Student: What is the starting design, and how does it sit on the target?

The target is a redoxin family protein from Cytophagales: MKKSLITLTLLFLIAGFCNAQNQPVPDYVTKQQFPDSVSQMQLTTTTGAKVTLEEILKKHQGKKVFLDFWASWCKDCLAGMPDLKKLISKTDGKVDYVFLSLDRNEEQWLSALEKYELVGDHYWLNQGWKNELTNYINLDWIPRYLILDEEGNVIMPKAIEAKDKRVEALLLK

The starting minibinder has 65 residues: QELELSEEDKEFARQYAGQFIRYQPENAEEMTDEQLYQYFKEHHPGMFVNKYEYLAVRQIVKELQ

Structure prediction before any mutation:
Amino acid sequence: MKKSLITLTLLFLIAGFCNAQNQPVPDYVTKQQFPDSVSQMQLTTTTGAKVTLEEILKKHQGKKVFLDFWASWCKDCLAGMPDLKKLISKTDGKVDYVFLSLDRNEEQWLSALEKYELVGDHYWLNQGWKNELTNYINLDWIPRYLILDEEGNVIMPKAIEAKDKRVEALLLK
Amino acid sequence: QELELSEEDKEFARQYAGQFIRYQPENAEEMTDEQLYQYFKEHHPGMFVNKYEYLAVRQIVKELQ
Repeated sequence: MKKSLITLTLLFLIAGFCNAQNQPVPDYVTKQQFPDSVSQMQLTTTTGAKVTLEEILKKHQGKKVFLDFWASWCKDCLAGMPDLKKLISKTDGKVDYVFLSLDRNEEQWLSALEKYELVGDHYWLNQGWKNELTNYINLDWIPRYLILDEEGNVIMPKAIEAKDKRVEALLLK
Repeated sequence: QELELSEEDKEFARQYAGQFIRYQPENAEEMTDEQLYQYFKEHHPGMFVNKYEYLAVRQIVKELQ
């Protein structure tokens, strides 16, 4: 019995790492705004200035926000860019796109922005993978998408593909 | 070569383990650290800032498997 429990726990953890897109997101993430402890977190702009997540999201009040966690080293993020660009085009004028990069290096992040020509609002998570925001949403895989409503409430806490039909349907409502 | 990892390095390595397993080649277990690190540098440039981070992640991945 004890060996079976340990084996199940280990398999569950390994499966979680290998298939992160199926891991649950905490219930508190959905249907509410980010708490102050998260929204006061600072990010780096493309000019090197620091801004809070609150300041970023205020720029987008009144529109749905597609929040995208990515990095230039992320093969799945790069492979998804054509579908993401199609989604951006379809939602033009209705949805604002905010990109949060997990790149380990500012120069690599800025180089990738130029190379891939992503249109949207771009910031660098210079604290890396472990911070108030990524902990709040239980981030364990990229790409990771969240959808916020016009008031900044999280209405979809997790998607990992731009062509996920739930994403387009929600963004166009 | 096994590293004595700090708790911070272990936490970092656990966060990357999923993407590491996803991106490694099928024959990764047969590759030396030099070969596999070069593979990541070529195919996923910037994933690791240095070889130490790569080694930390590979060590944790081996422990999980």

Tutor: All structures and binding effects here are computed, not measured. The binder's first helix lies across the target's Trp73, Trp129 and Trp141, with binder Arg22 and Tyr23 reaching target Asp76. A binder loop, including His44 and Met47, meets target Lys75, Trp73 and Gln108, while Glu53 in the third helix forms a salt bridge with target Arg104. Each step changes the incumbent, the best design so far.

Student: Does H44N improve, impair or maintain binding?

Tutor: It likely improves it greatly, and becomes the incumbent. In the binder's loop, His44 rests against target Lys75, whereas Asn44 hydrogen-bonds to the backbone of target Trp73. Binder Tyr16 also gains a hydrogen bond to target Trp129, and the backbone of binder Met47 gains one to target Arg104. The short amide may seat the whole loop better.

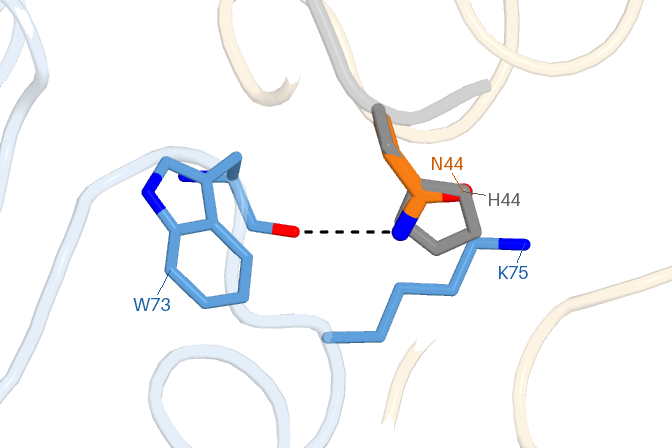
H44N near target Trp73 and Lys75, with the old side chain gray, the new one orange and target residues blue. Dashes in these pictures mark polar contacts in a single prediction; the text goes by what most predictions agree on, which may be fewer bonds.

Student: Would G46Q make the binder better?

Tutor: Probably not; it looks far worse. Gln46 packs against target Gln108, which the loop's glycine only grazes, but binder Phe12 and Met47 lose their contacts with target Arg104. The loop may need glycine's small size or backbone freedom.

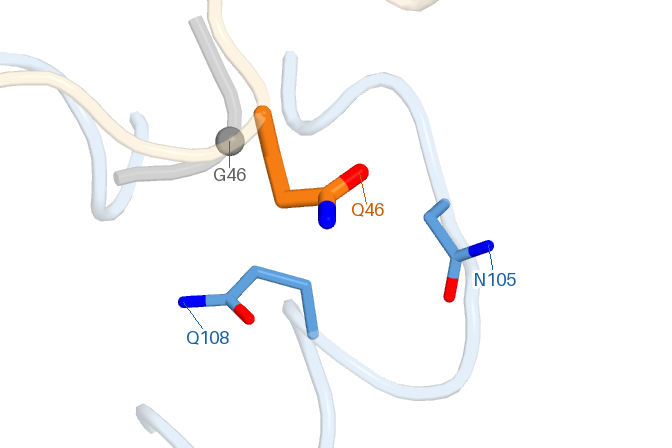
G46Q with target Asn105 and Gln108.

Student: If I order G18E, should I expect better or worse binding?

Tutor: Worse; predicted binding drops. In the first helix, Glu18 lies against target Trp141, which glycine hardly reaches, while binder Leu64 loses target Phe17. A carboxylate may be a poor partner for that aromatic surface.

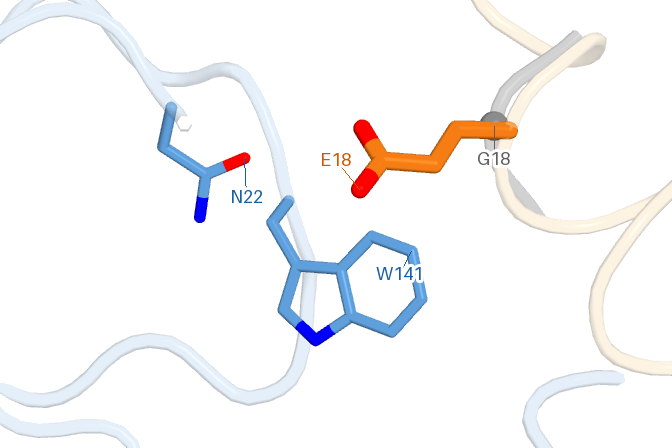
G18E with target Asn22 and Trp141.

Student: How does G18P affect the bound state?

Tutor: It is predicted to be stabilised, and Pro18 is carried forward. Proline also packs against target Trp141. Since glutamate does too, contact alone cannot be the reason; a compact, nonpolar ring plausibly suits the spot, despite proline's usual cost in a helix.

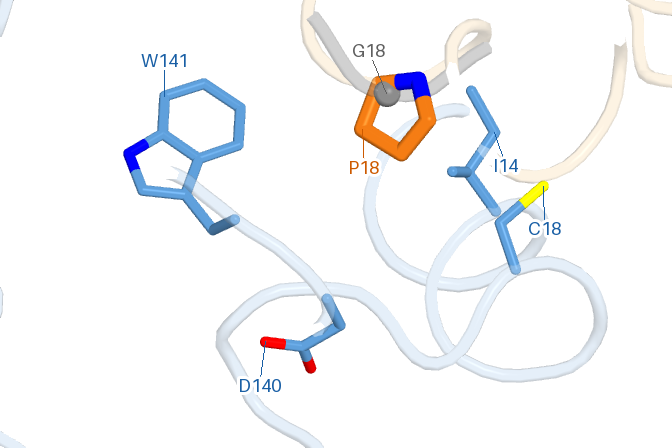
G18P with target Ile14, Cys18, Asp140 and Trp141.

Student: What is the prediction for complex formation with N44E?

Tutor: It is strongly disfavoured. Glu44 forms a salt bridge with target Lys75, but gives up the hydrogen bond to target Trp73's backbone, and binder Met47 loses its bond to target Arg104. As with histidine, leaning on the lysine seems a poor exchange for those bonds.

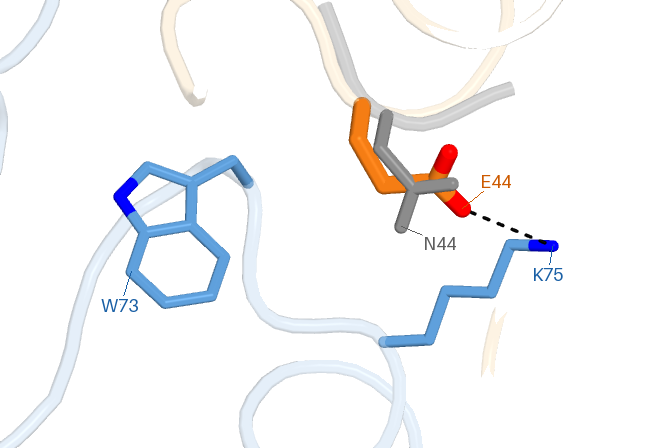
N44E with target Trp73 and Lys75.

Student: What is your estimate for M47R?

Tutor: It likely impairs binding severely. Met47 in the binder's loop lies on target Trp73 and bonds through its backbone to target Arg104. The variant has no reliable predicted pose, so its contacts are unknown. A positive charge near that arginine could be unwelcome.

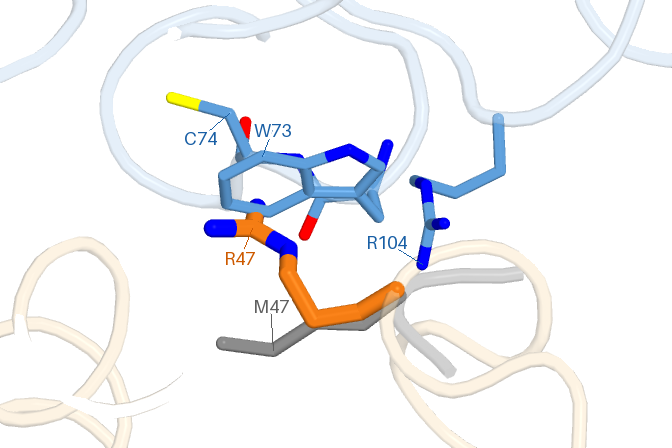
M47R laid onto the earlier design's pose, with target Trp73, Cys74 and Arg104.

Student: Would Q19R be an improvement?

Tutor: Probably not; it looks much worse. Gln19, in the first helix, sits against target Trp73 and Trp141 and hydrogen-bonds to the backbone of target Ile142. Arg19 adds target Trp129 but bonds to the backbone of target Asp140 instead, and binder Pro45 loses its bond to target Gln108. Arginine may be too long to keep the original fit.

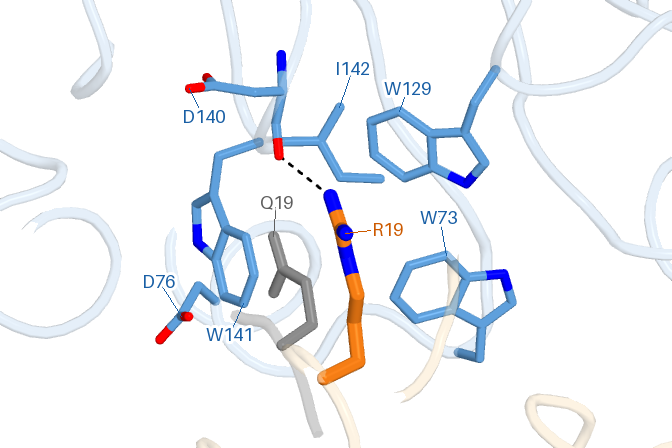
Q19R with target Trp73, Asp76, Trp129, Asp140, Trp141 and Ile142.

Student: Should Y16N bind better or worse than the incumbent?

Tutor: Far worse, by prediction. Tyr16, also in the first helix, packs against target Trp73 and Trp129 and hydrogen-bonds to the latter. Asn16 scarcely reaches either, and binder Met47's bond to target Arg104 disappears. Spanning the tryptophans seems to take a large side chain.

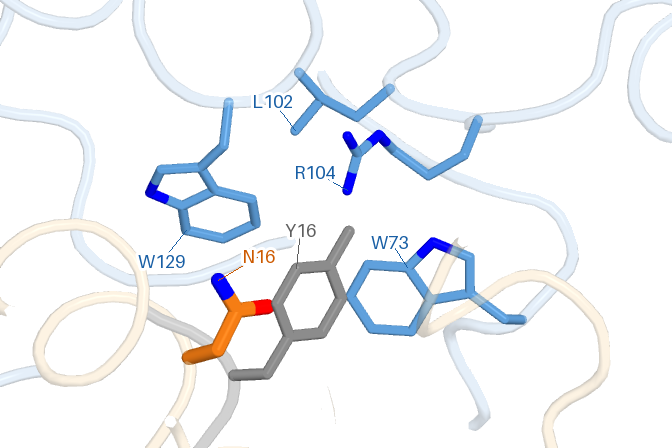
Y16N with target Trp73, Leu102, Arg104 and Trp129.

Student: How would you characterise the impact of Q19H?

Tutor: The modelled bound state is stabilised, and this becomes the incumbent. His19 keeps glutamine's contacts with target Trp73 and Trp141 and adds Trp129. Unlike arginine, it also preserves the bond to target Ile142's backbone. A flat ring with polar nitrogens appears to satisfy both packing and hydrogen bonding.

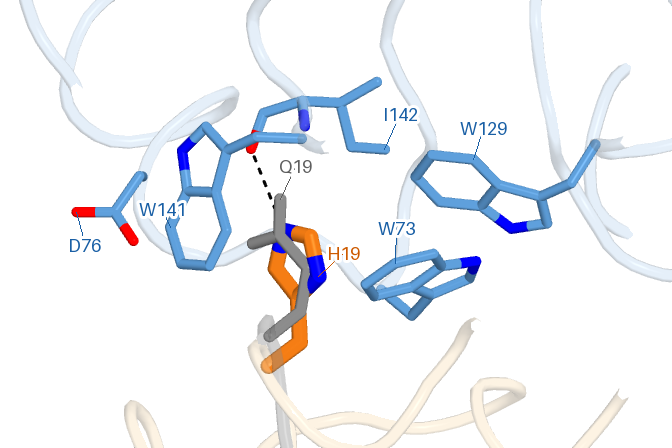
Q19H with target Trp73, Asp76, Trp129, Trp141 and Ile142.

Student: What would R22M do to complex formation?

Tutor: It is predicted to be heavily disfavoured. From the first helix, Arg22 touches target Phe17 and Trp141 and forms a salt bridge with target Asp76. Met22 keeps only Trp141. Binder Tyr23 stops packing on target Asp76, though binder Glu11 gains contact with target Lys130. The missing charge is a likely cause.

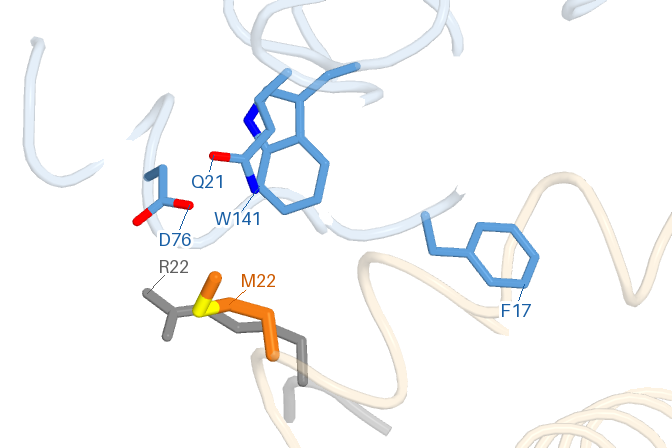
R22M with target Phe17, Gln21, Asp76 and Trp141.

Student: Does Y23S improve, impair or maintain binding?

Tutor: It likely impairs it. Tyr23, next along the helix, covers the target from Trp73 to Asp76, hydrogen-bonding to the backbone of Lys75 and Asp76 and to the aspartate's side chain. Ser23 only brushes target Lys75. It has a hydroxyl, but apparently lacks the reach to use it.

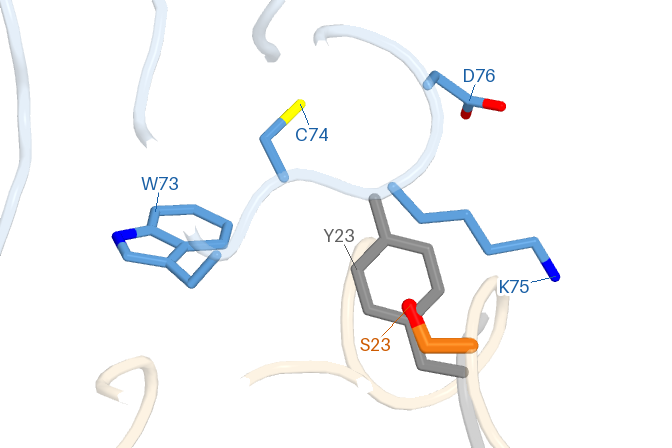
Y23S with target Trp73, Cys74, Lys75 and Asp76.

Student: Would H43N help?

Tutor: Probably not; it looks about unchanged, so His43 stays. In the second helix, histidine just skims target Lys75. Asn43 hydrogen-bonds to it, and binder Glu11 picks up target Lys130. Bonding to a flexible lysine may gain little over bonding to water.

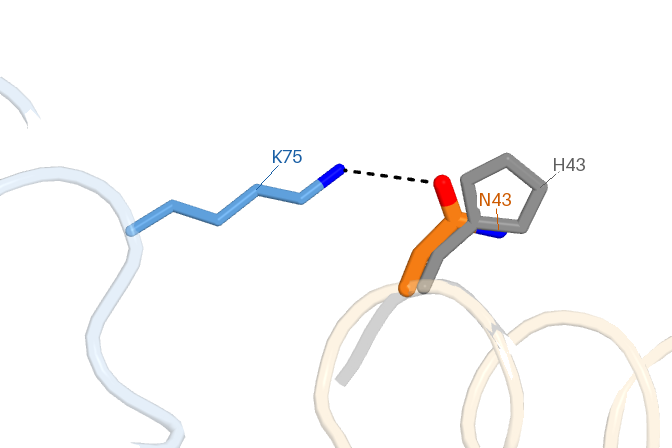
H43N with target Lys75.

Student: If I order L64Q, what should I expect?

Tutor: About the same predicted binding, so it is not kept. In the incumbent, Leu64 near the third helix's end only grazes target Leu13, and Gln64 has no consistent contact. There seems little to lose.

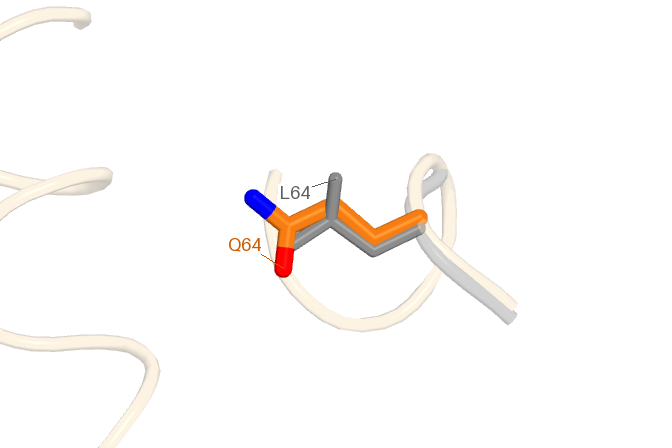
L64Q, with the old binder laid onto the new pose and no target residue close enough to draw.

Student: How does M47A affect the bound state?

Tutor: It is predicted to be greatly destabilised. Ala47 hardly meets target Trp73 or Arg104, losing methionine's packing and backbone bond. Binder Tyr16 also comes off target Trp129, and binder Tyr23 off target Trp73. Methionine's bulk seems to support the first helix's contacts as well as its own.

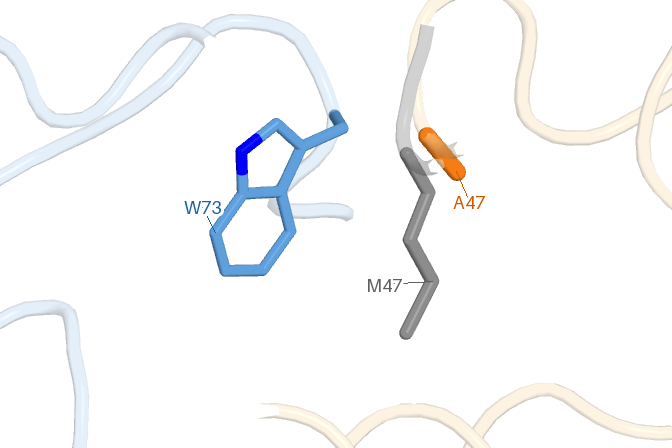
M47A with target Trp73.

Student: What is the prediction for I21Y?

Tutor: Complex formation should be essentially unaffected, and Ile21 stays. From the first helix, isoleucine packs against target Phe17. Tyr21 finds no lasting contact, but binder Leu64 now meets that phenylalanine, perhaps compensating.

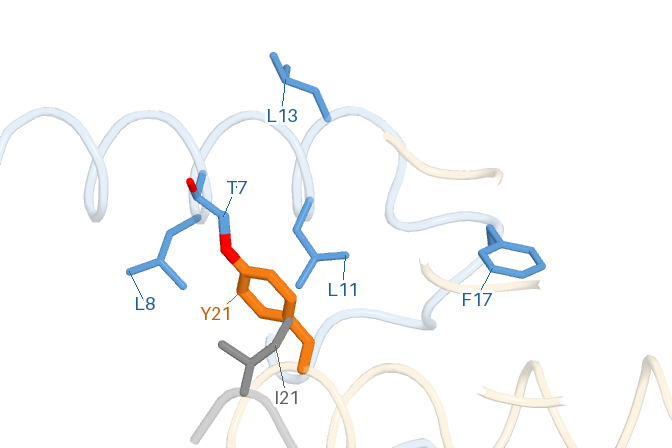
I21Y with target Thr7, Leu8, Leu11, Leu13 and Phe17.

Student: What is your estimate for Q15M?

Tutor: It likely maintains binding, and the incumbent stands. Both side chains reach from the first helix to target Trp129 and Lys130, and binder His19 adds packing on target Ile142. Similar length may matter more here than polarity.

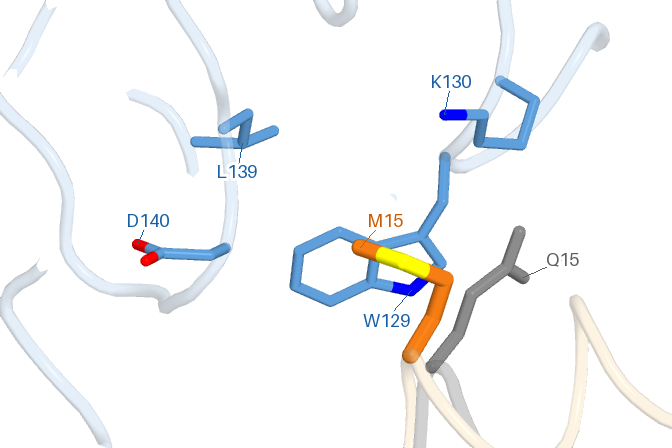
Q15M with target Trp129, Lys130, Leu139 and Asp140.

Student: Would Y23F make the binder better?

Tutor: Probably not; it looks worse. Phe23 still covers target Trp73 through Asp76, but tyrosine's hydrogen bonds are gone. New contacts from binder Glu11 to target Lys130 and binder Asn44 to target Lys75 don't make up for it. Taken with serine, this suggests the position needs ring and hydroxyl together.

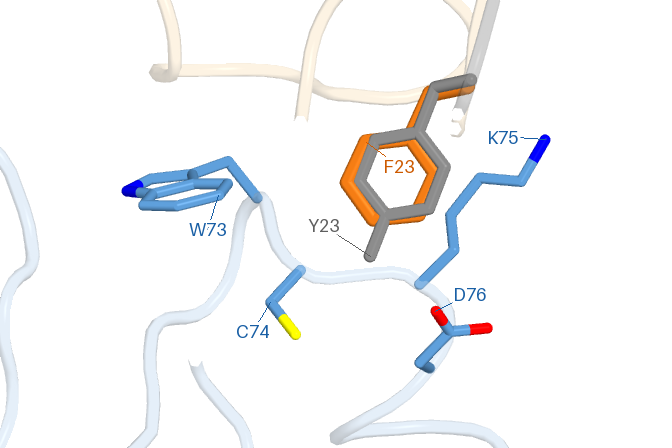
Y23F with target Trp73, Cys74, Lys75 and Asp76.

Student: Should E63A bind better or worse?

Tutor: Neither; it is computed to be about the same, and is not adopted. At this spot in the third helix, neither glutamate nor alanine keeps contact with the target, which fits the result.

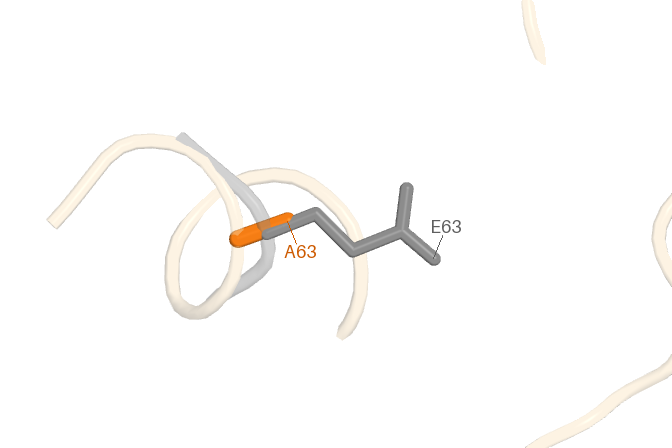
E63A, with no target residue close enough to draw.

Student: How would you characterise the impact of M47G?

Tutor: The modelled bound state is strongly destabilised. Like alanine, Gly47 is almost clear of target Trp73 and Arg104, and binder Tyr16 and His19 both lose target Trp129. Binder Asp9 gains a salt bridge to target Arg104, and binder Glu11 and Arg22 gain packing on target Lys130 and Asp76, respectively. These apparently cannot replace methionine's nonpolar bulk.

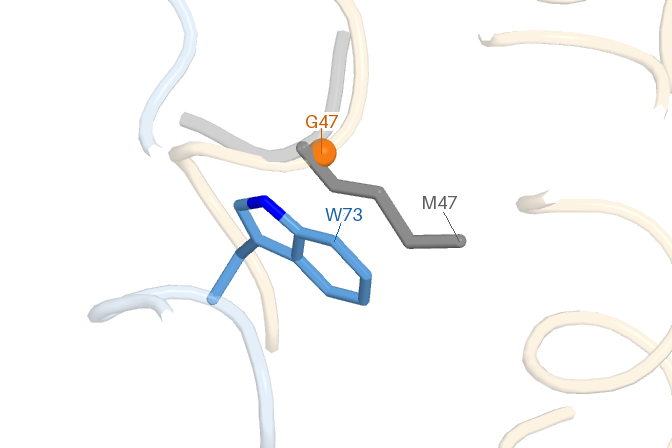
M47G with target Trp73.

Student: Which design comes out best overall?

Tutor: The one carrying H44N+G18P+Q19H, predicted to bind far better than the start, with a confidently modelled interface: QELELSEEDKEFARQYAPHFIRYQPENAEEMTDEQLYQYFKEHNPGMFVNKYEYLAVRQIVKELQ

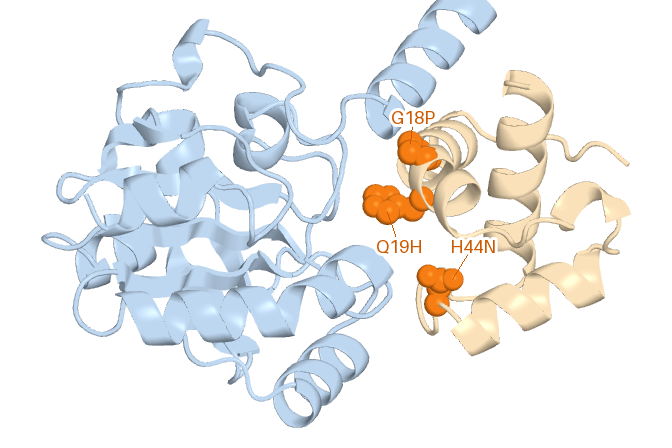
The whole final complex, with the target pale blue, the binder pale orange and the side chains that differ from the start as orange spheres.

Student: So what does this target want from a binder?

Tutor: The predictions favor close packing around its Trp73, Trp129 and Trp141, combined with hydrogen bonds to its backbone. In the binder's first helix, that means a large aromatic Tyr16, a compact nonpolar Pro18, and His19, which meets the tryptophans while bonding to target Ile142. Around target Asp76, they favor the binder's positive Arg22 and both the ring and hydroxyl of its Tyr23. The binder's loop does best with Asn44 bonding to target Trp73's backbone, glycine at 46, and the long, nonpolar Met47.

Binder positions 15, 21, 43, 63 and 64 tolerate the substitutions tried, without clear gain. The predictions argue against shrinking binder residues 16, 23 or 47, enlarging 46, removing the charge at 22, or placing glutamate at 18 or 44 or arginine at 19 or 47. Above all, they discourage buying a new contact at the cost of the existing backbone hydrogen bonds.